# A minibinder along the strand edge of a CS1 fimbrial subunit

The binder covered an exposed strand of the CS1 type fimbrial major subunit from Enterobacterales, the hydrophobic groove beside it and part of the adjoining sheet. Its fourth strand paired with the target's strand, while its helix lay across the sheet. All structures and outcomes described here were computed, not measured.

Target sequence: MKKILSCSLLSAAMLTFASAHAVTKNITVTASIDPTVDITLADGTVLPDTIAMQYVVGSGLGTVSKDVKLWSNSTTADLNVALASSPELSASTTTTTIPLTVTLNGTALSTTKSTLSYATYFPNGITNGSITIPLAISQTTKGVVSTAGEYSGTVSLILSQATSS

Starting design: MKIVERKIFDPETGRLYREFEFYDSSGRRLIARFPIRASVSEERAKRKLKEFIKNLRKFDPDFKNLTILFIKI

Structure prediction before any mutation:
Amino acid sequence: MKKILSCSLLSAAMLTFASAHAVTKNITVTASIDPTVDITLADGTVLPDTIAMQYVVGSGLGTVSKDVKLWSNSTTADLNVALASSPELSASTTTTTIPLTVTLNGTALSTTKSTLSYATYFPNGITNGSITIPLAISQTTKGVVSTAGEYSGTVSLILSQATSS
Amino acid sequence: MKIVERKIFDPETGRLYREFEFYDSSGRRLIARFPIRASVSEERAKRKLKEFIKNLRKFDPDFKNLTILFIKI
Repeated sequence: MKKILSCSLLSAAMLTFASAHAVTKNITVTASIDPTVDITLADGTVLPDTIAMQYVVGSGLGTVSKDVKLWSNSTTADLNVALASSPELSASTTTTTIPLTVTLNGTALSTTKSTLSYATYFPNGITNGSITIPLAISQTTKGVVSTAGEYSGTVSLILSQATSS
Repeated sequence: MKIVERKIFDPETGRLYREFEFYDSSGRRLIARFPIRASVSEERAKRKLKEFIKNLRKFDPDFKNLTILFIKI
């Protein structure tokens, strides 16, 4: 039970410095229930928001693949998928980048949308999600990375229902 | 579109990120959270944000009924 306090809604003023070890912690729990489209691991659990790619000396970055399912609330709409940005790894100490390729069910994704046919991906309806398909992340041109450093990047995937035609 | 920046520490990577939260014009519906590692230069971060916004508008100009997933590597 709480408390009082006149802080504007508990945030900044409350960083209160209480000398008696009184600490107000705000834990915000939110859920966004958007019933249109989603992507999960094949078992229905959330995709990891971080994936490490392993470098094999002399060979390059190893491919990472996750089995996923697509989810939709439509029994007729195709899905559109795209990358919001060109995927690459970079390090703060260099201008060199390492391009990545993202494939979904074997199709390379890009900033140009790809349309996934409803009939192909949801042959048994929407209740248990799509067929299981691989989402893979690979080095576009596999090879030795000559510039050392801590490389990182972000894969940004956009999903939507296609509008009816 | 309104963009709000936050700093987020990711314990799995051990790195600090600048997370850009994109909201619709009302400021009430979150469209996306775009993470950029805090060590990325401001110039490179601006370029990635411009590319992201351009492609998002091209994909769905009204920002309706889309889901965006980010995977940090």

Each trial was compared with the working design, the best one up to that point.

## The paired strand

The first trial was K7R+L69I. Binder Lys7 had no steady contact, while Leu69 packed against target Leu47 and Leu157. The variant came out level in the prediction and was not kept. Arg7 stayed clear of the target, and Ile69 moved onto target Ile39 while keeping its backbone pairing, probably an even exchange of hydrophobic contacts.

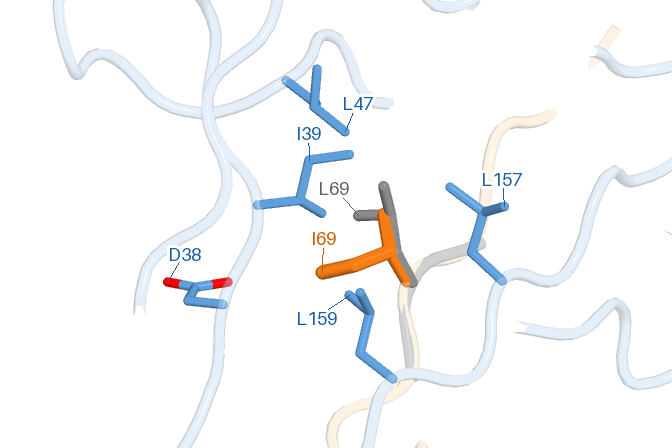
L69I beside target Ile39, Leu47 and Leu157, with the old side chain gray, the new one orange and target residues blue. The close-ups each come from a single predicted structure, whose polar contacts are dashed; a bond that most other predictions lack is treated as absent in the text.

In T67I+F70N, the outgoing threonine had packed on target Val37 and hydrogen-bonded to its backbone, and the phenylalanine had rested on target Thr154 and Ser156. This pair came out far ahead in the prediction and became the working design. Ile67 packed on target Val37, Asp38 and Leu159, and Asn70 hydrogen-bonded to target Ser156. An amide plausibly suited that hydroxyl-rich patch better than a ring, though neither mutation was tested alone.

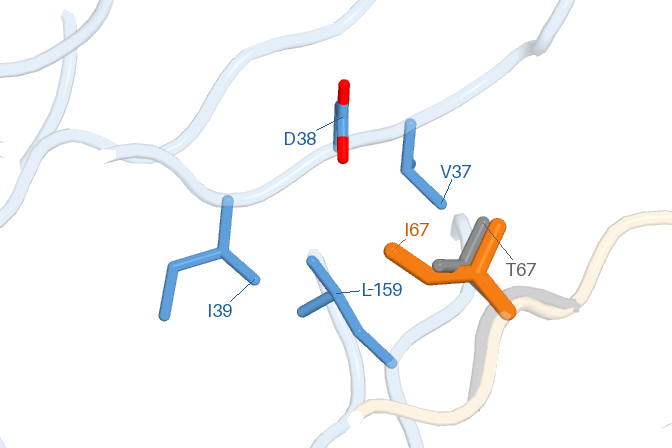
T67I with target Val37, Asp38, Ile39 and Leu159.

I67T+I68T+N70Q revisited both positions and also replaced Ile68, which lay on target Ile158. It underperformed in silico. Thr67 recovered its earlier contacts, Thr68 only grazed target Ile158, and Gln70 kept the bond to target Ser156 but left Thr154. Thinner packing along the strand was a likely cause.

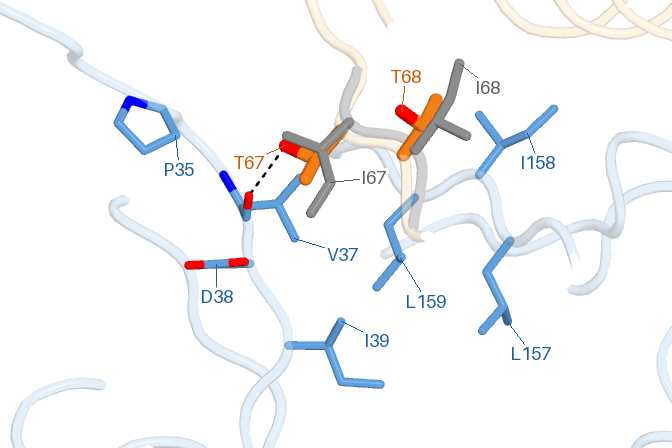
I67T+I68T near target Val37, Ile158 and Leu159.

## The helix and the sheet face

K48E+F59V+L66K changed a lysine salt-bridged to target Glu88, a leucine on target Ile158, and a phenylalanine spread over target Asn80, Val81, Ala82, Lys113 and Ile158 through Ser160. The combination was predicted to impair binding severely, and no reliable placement of the binder emerged. Charge repulsion, loss of the ring and a lysine against a hydrophobic surface could each have contributed.

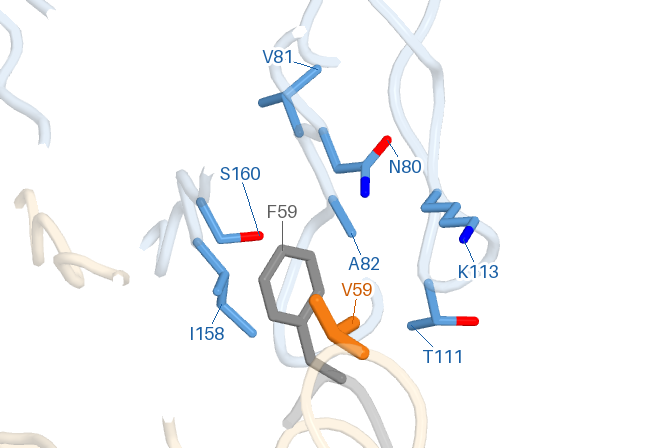
F59V with target Asn80, Val81, Ala82, Lys113 and Ile158.

Next came F34V+N55L. Binder Phe34 packed on target Thr154, and Asn55 touched target Ala84 and Thr111, hydrogen-bonding to the alanine's backbone. The variant fell far behind in the prediction, with its position on the target uncertain. Leucine could not have made that side-chain bond, and valine may have left a gap where the ring had been.

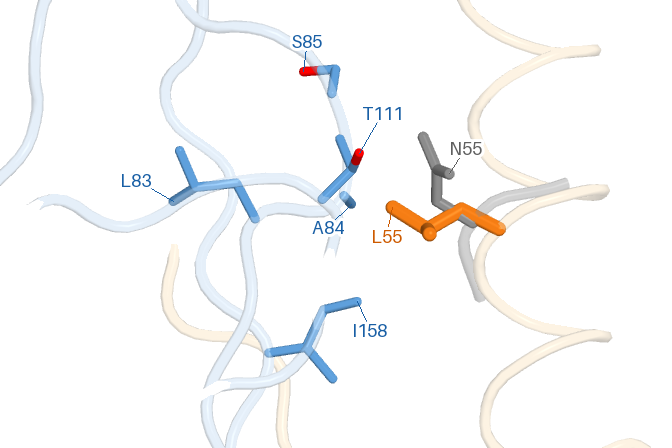
N55L, laid onto the earlier design's pose, near target Ala84, Ser85 and Thr111.

P35Y+R57K replaced a proline that packed on target Thr154 and an arginine with no lasting contact. It was expected to hurt binding badly. Tyr35 kept a backbone hydrogen bond to target Thr154 but lost the packing, and Lys57 still made no contact. Binder Arg37, Arg44 and Lys58 also lost contacts, suggesting a shifted fit, perhaps from the bulky ring.

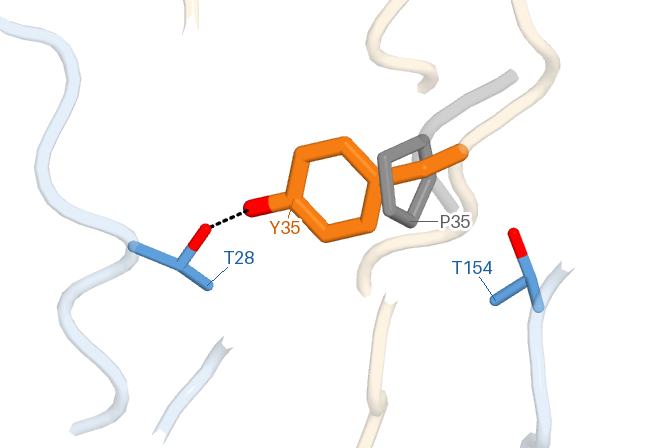
P35Y beside target Thr28 and Thr154.

F34E+P35D+I68K put charges in place of the binder residues covering target Thr154 and Ile158. This design underperformed heavily in silico and had no trustworthy pose. Burying charged groups without partners would probably have been costly.

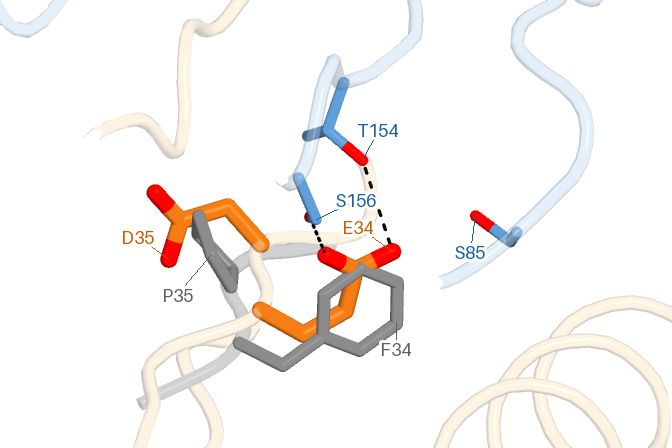
F34E+P35D near target Ser85, Thr154 and Ser156.

## The groove and its borders

I68D+I71F altered opposite faces of the binder strand, where Ile68 met target Ile158 and Ile71 met target Ile51 and Ile137. The pair came out far behind in the prediction, and the complex could not be modelled with confidence. Aspartate was likely a poor neighbor for isoleucine, and the ring may have crowded the groove.

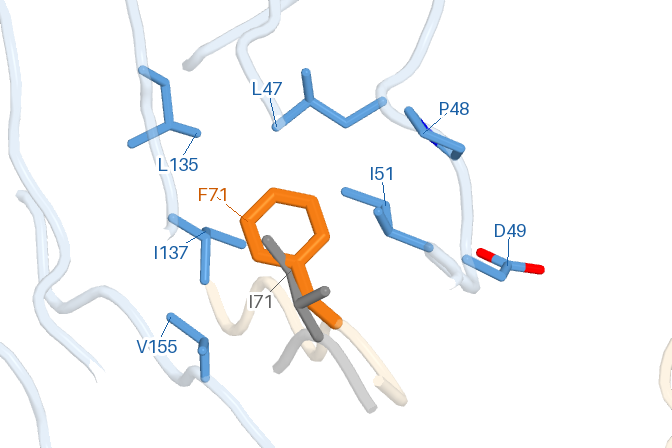
I71F among target Leu47, Ile51, Leu135, Ile137 and Val155.

The following trial, E12R+L66T, concerned the binder's loops: Glu12 had no steady contact, and Leu66 packed on target Ile158. It was predicted to impair binding. Arg12 just brushed target Thr50, while Thr66 hydrogen-bonded to target Ser160, and binder Lys72 regained a salt bridge with target Asp49. These polar gains apparently did not repay uncovering target Ile158 and losing binder Lys58's bond to target Thr111.

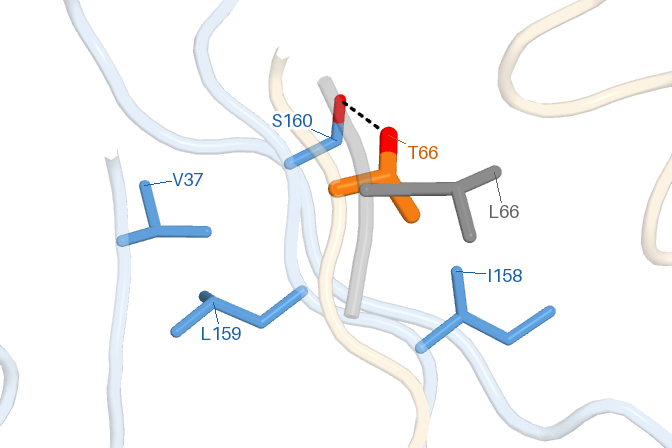
L66T with target Ile158, Leu159 and Ser160.

Before R44I+L69I, binder Arg44 lay on target Ser90 and bonded to the backbone of Ala91, while Leu69 touched target Ile39, Leu47 and Leu157. The variant outperformed the working design in silico and replaced it. Ile44 packed on target Ser90 and Thr95, Ile69 packed on target Ile39, and binder Arg47 gained a salt bridge with target Glu88. L69I had been in a neutral pair earlier, which hinted that the helix change mattered more, although the background differed.

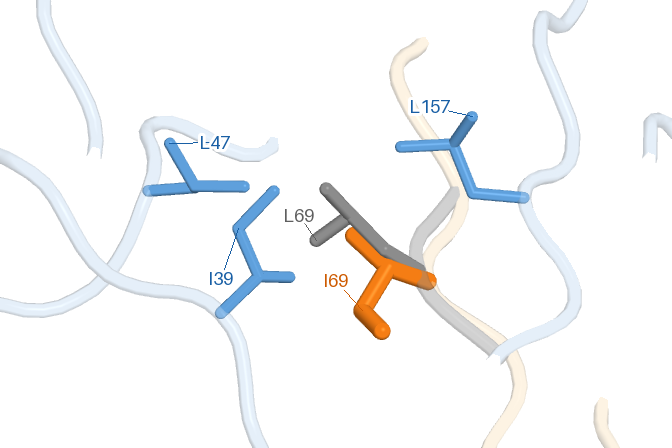
L69I with target Ile39, Leu47 and Leu157.

N65L+I71F changed an asparagine that only skimmed the target around Thr36 and Ser160, and the isoleucine on target Ile51. The prediction put it behind. Leu65 remained peripheral, whereas Phe71 reached target Leu47, Ile51, Leu135 and Val155. Binder Ile44 and Phe59 both lost contacts, however, so the larger ring may have filled the groove at the expense of the helix's fit.

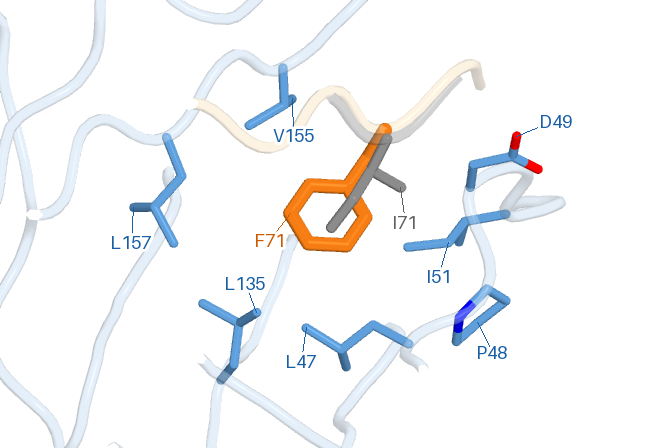
I71F surrounded by target Leu47, Ile51, Leu135 and Val155.

## The rim and the sheet contacts

D10I+T13D+I68V combined mutations at Asp10 and Thr13, neither in steady contact, with a trimming of the isoleucine on target Ile158. It was expected to help binding, and all three mutations were carried forward. Ile10 grazed target Asp49 and Thr50, Asp13 packed on that threonine, and Val68 stayed on target Ile158, now joined by binder Leu56. Valine may have allowed closer seating while staying hydrophobic, but the loop contacts could equally have been responsible.

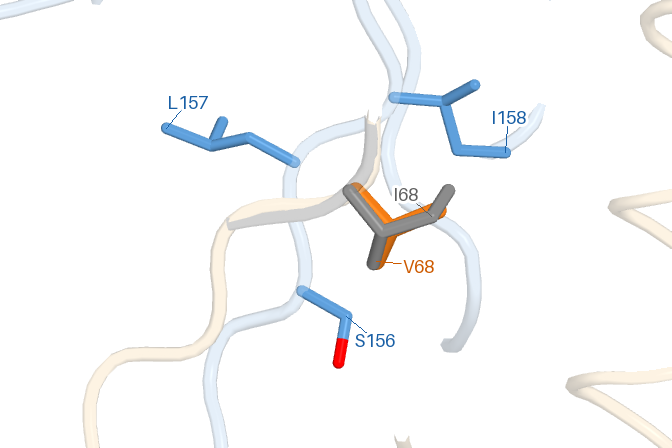
I68V beside target Ser156, Leu157 and Ile158.

R37M+E51D removed an arginine that packed on target Glu150 and Ser152, salt-bridging the former, and shortened a glutamate resting on target Ser85. Predicted binding was essentially unchanged, so the working design stood. Met37 kept the packing without the charge, and Asp51 hardly reached target Ala84. The salt bridge therefore seemed dispensable.

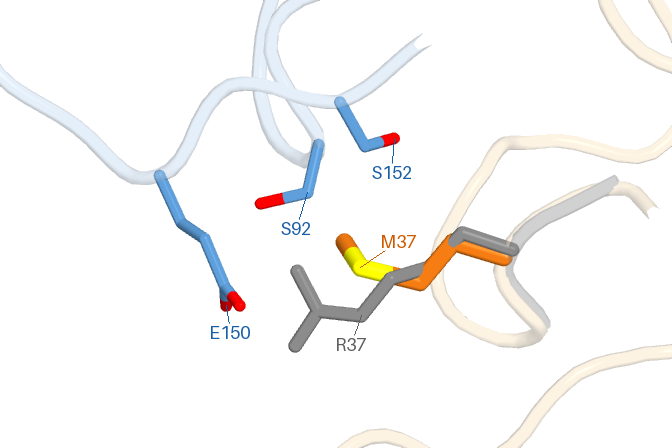
R37M with target Ser92, Glu150 and Ser152.

F52K+F59R exchanged the helix's rings for basic side chains. Phe52 had lain on target Ala84 and Ser156, and Phe59 on the patch around target Ala82, Lys113 and Ile158. The design underperformed by a wide margin in silico, with no dependable pose. Charges probably could not replace flat nonpolar packing, particularly beside the target's lysine.

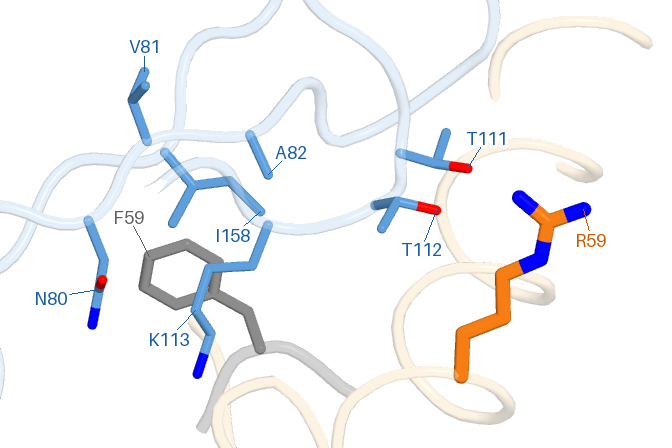
F59R, laid onto the earlier design's pose, near target Ala82, Lys113 and Ile158.

F34E+F59I took the ring off target Thr154 and placed an aliphatic residue on that same Phe59 patch. It too was predicted to impair binding greatly and gave no confident placement. Isoleucine may have lacked the ring's breadth, though F34E, present in an earlier steep decline, could have sufficed.

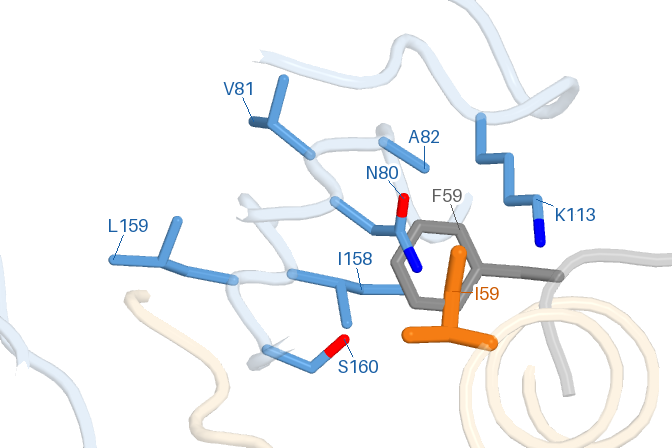
F59I among target Asn80, Ala82, Lys113, Ile158 and Ser160.

In F22L+I67N, binder Phe22 had no steady contact and Ile67 packed on target Val37 and Leu159. The variant tied in the prediction and was set aside. Leu22 stayed off the target, while Asn67 kept the strand pairing and hydrogen-bonded to target Asp38 and the backbone of Val37. Polar bonds evidently could substitute for packing here.

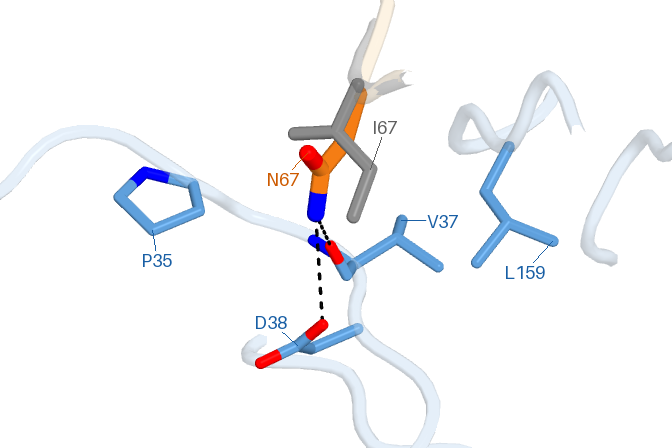
I67N with target Val37, Asp38 and Leu159.

## The whole interface

The best design carried D10I+T13D+R44I+T67I+I68V+L69I+F70N. It came out far ahead of the start in the prediction, with a confidently modelled interface.

Final design: MKIVERKIFIPEDGRLYREFEFYDSSGRRLIARFPIRASVSEEIAKRKLKEFIKNLRKFDPDFKNLIVINIKI

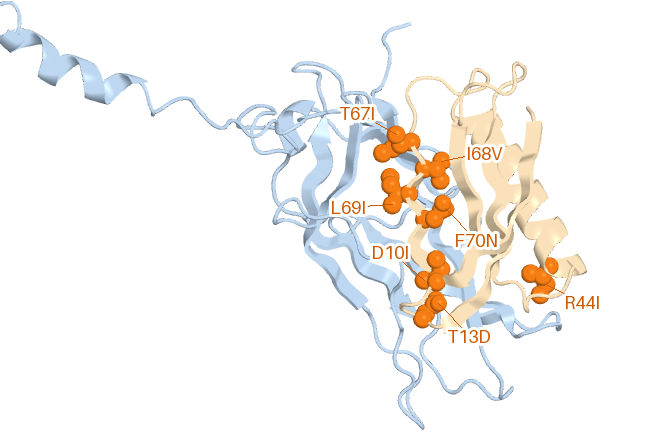
The final complex, with the target pale blue, the binder pale orange and side chains that differ from the start as orange spheres.

The predictions favored a binder strand, positions 67 to 73, paired along target Gly153 to Leu159. Facing the groove, they favored aliphatic residues: leucine or isoleucine at 69, and isoleucine at 71 and 73, although 73 was never varied. On the other face, they favored hydrophobic residues at binder 66 and 68 over target Ile158, and asparagine at 70 against target Ser156. Binder position 67 accepted isoleucine or asparagine.

Across the sheet, the favored designs kept binder Phe34 and Pro35 on target Thr154, Phe52 and Asn55 by target Ala84, and Phe59 on the broad patch around target Ala82. They also had binder Ile44 by target Ser90 and basic residues facing target Glu88.

The predictions argued against new charges over the covered sheet, smaller residues at binder 34 or 59, and bulky rings at 35 or 71. Because mutations always came in groups, these preferences remained inferences about individual positions.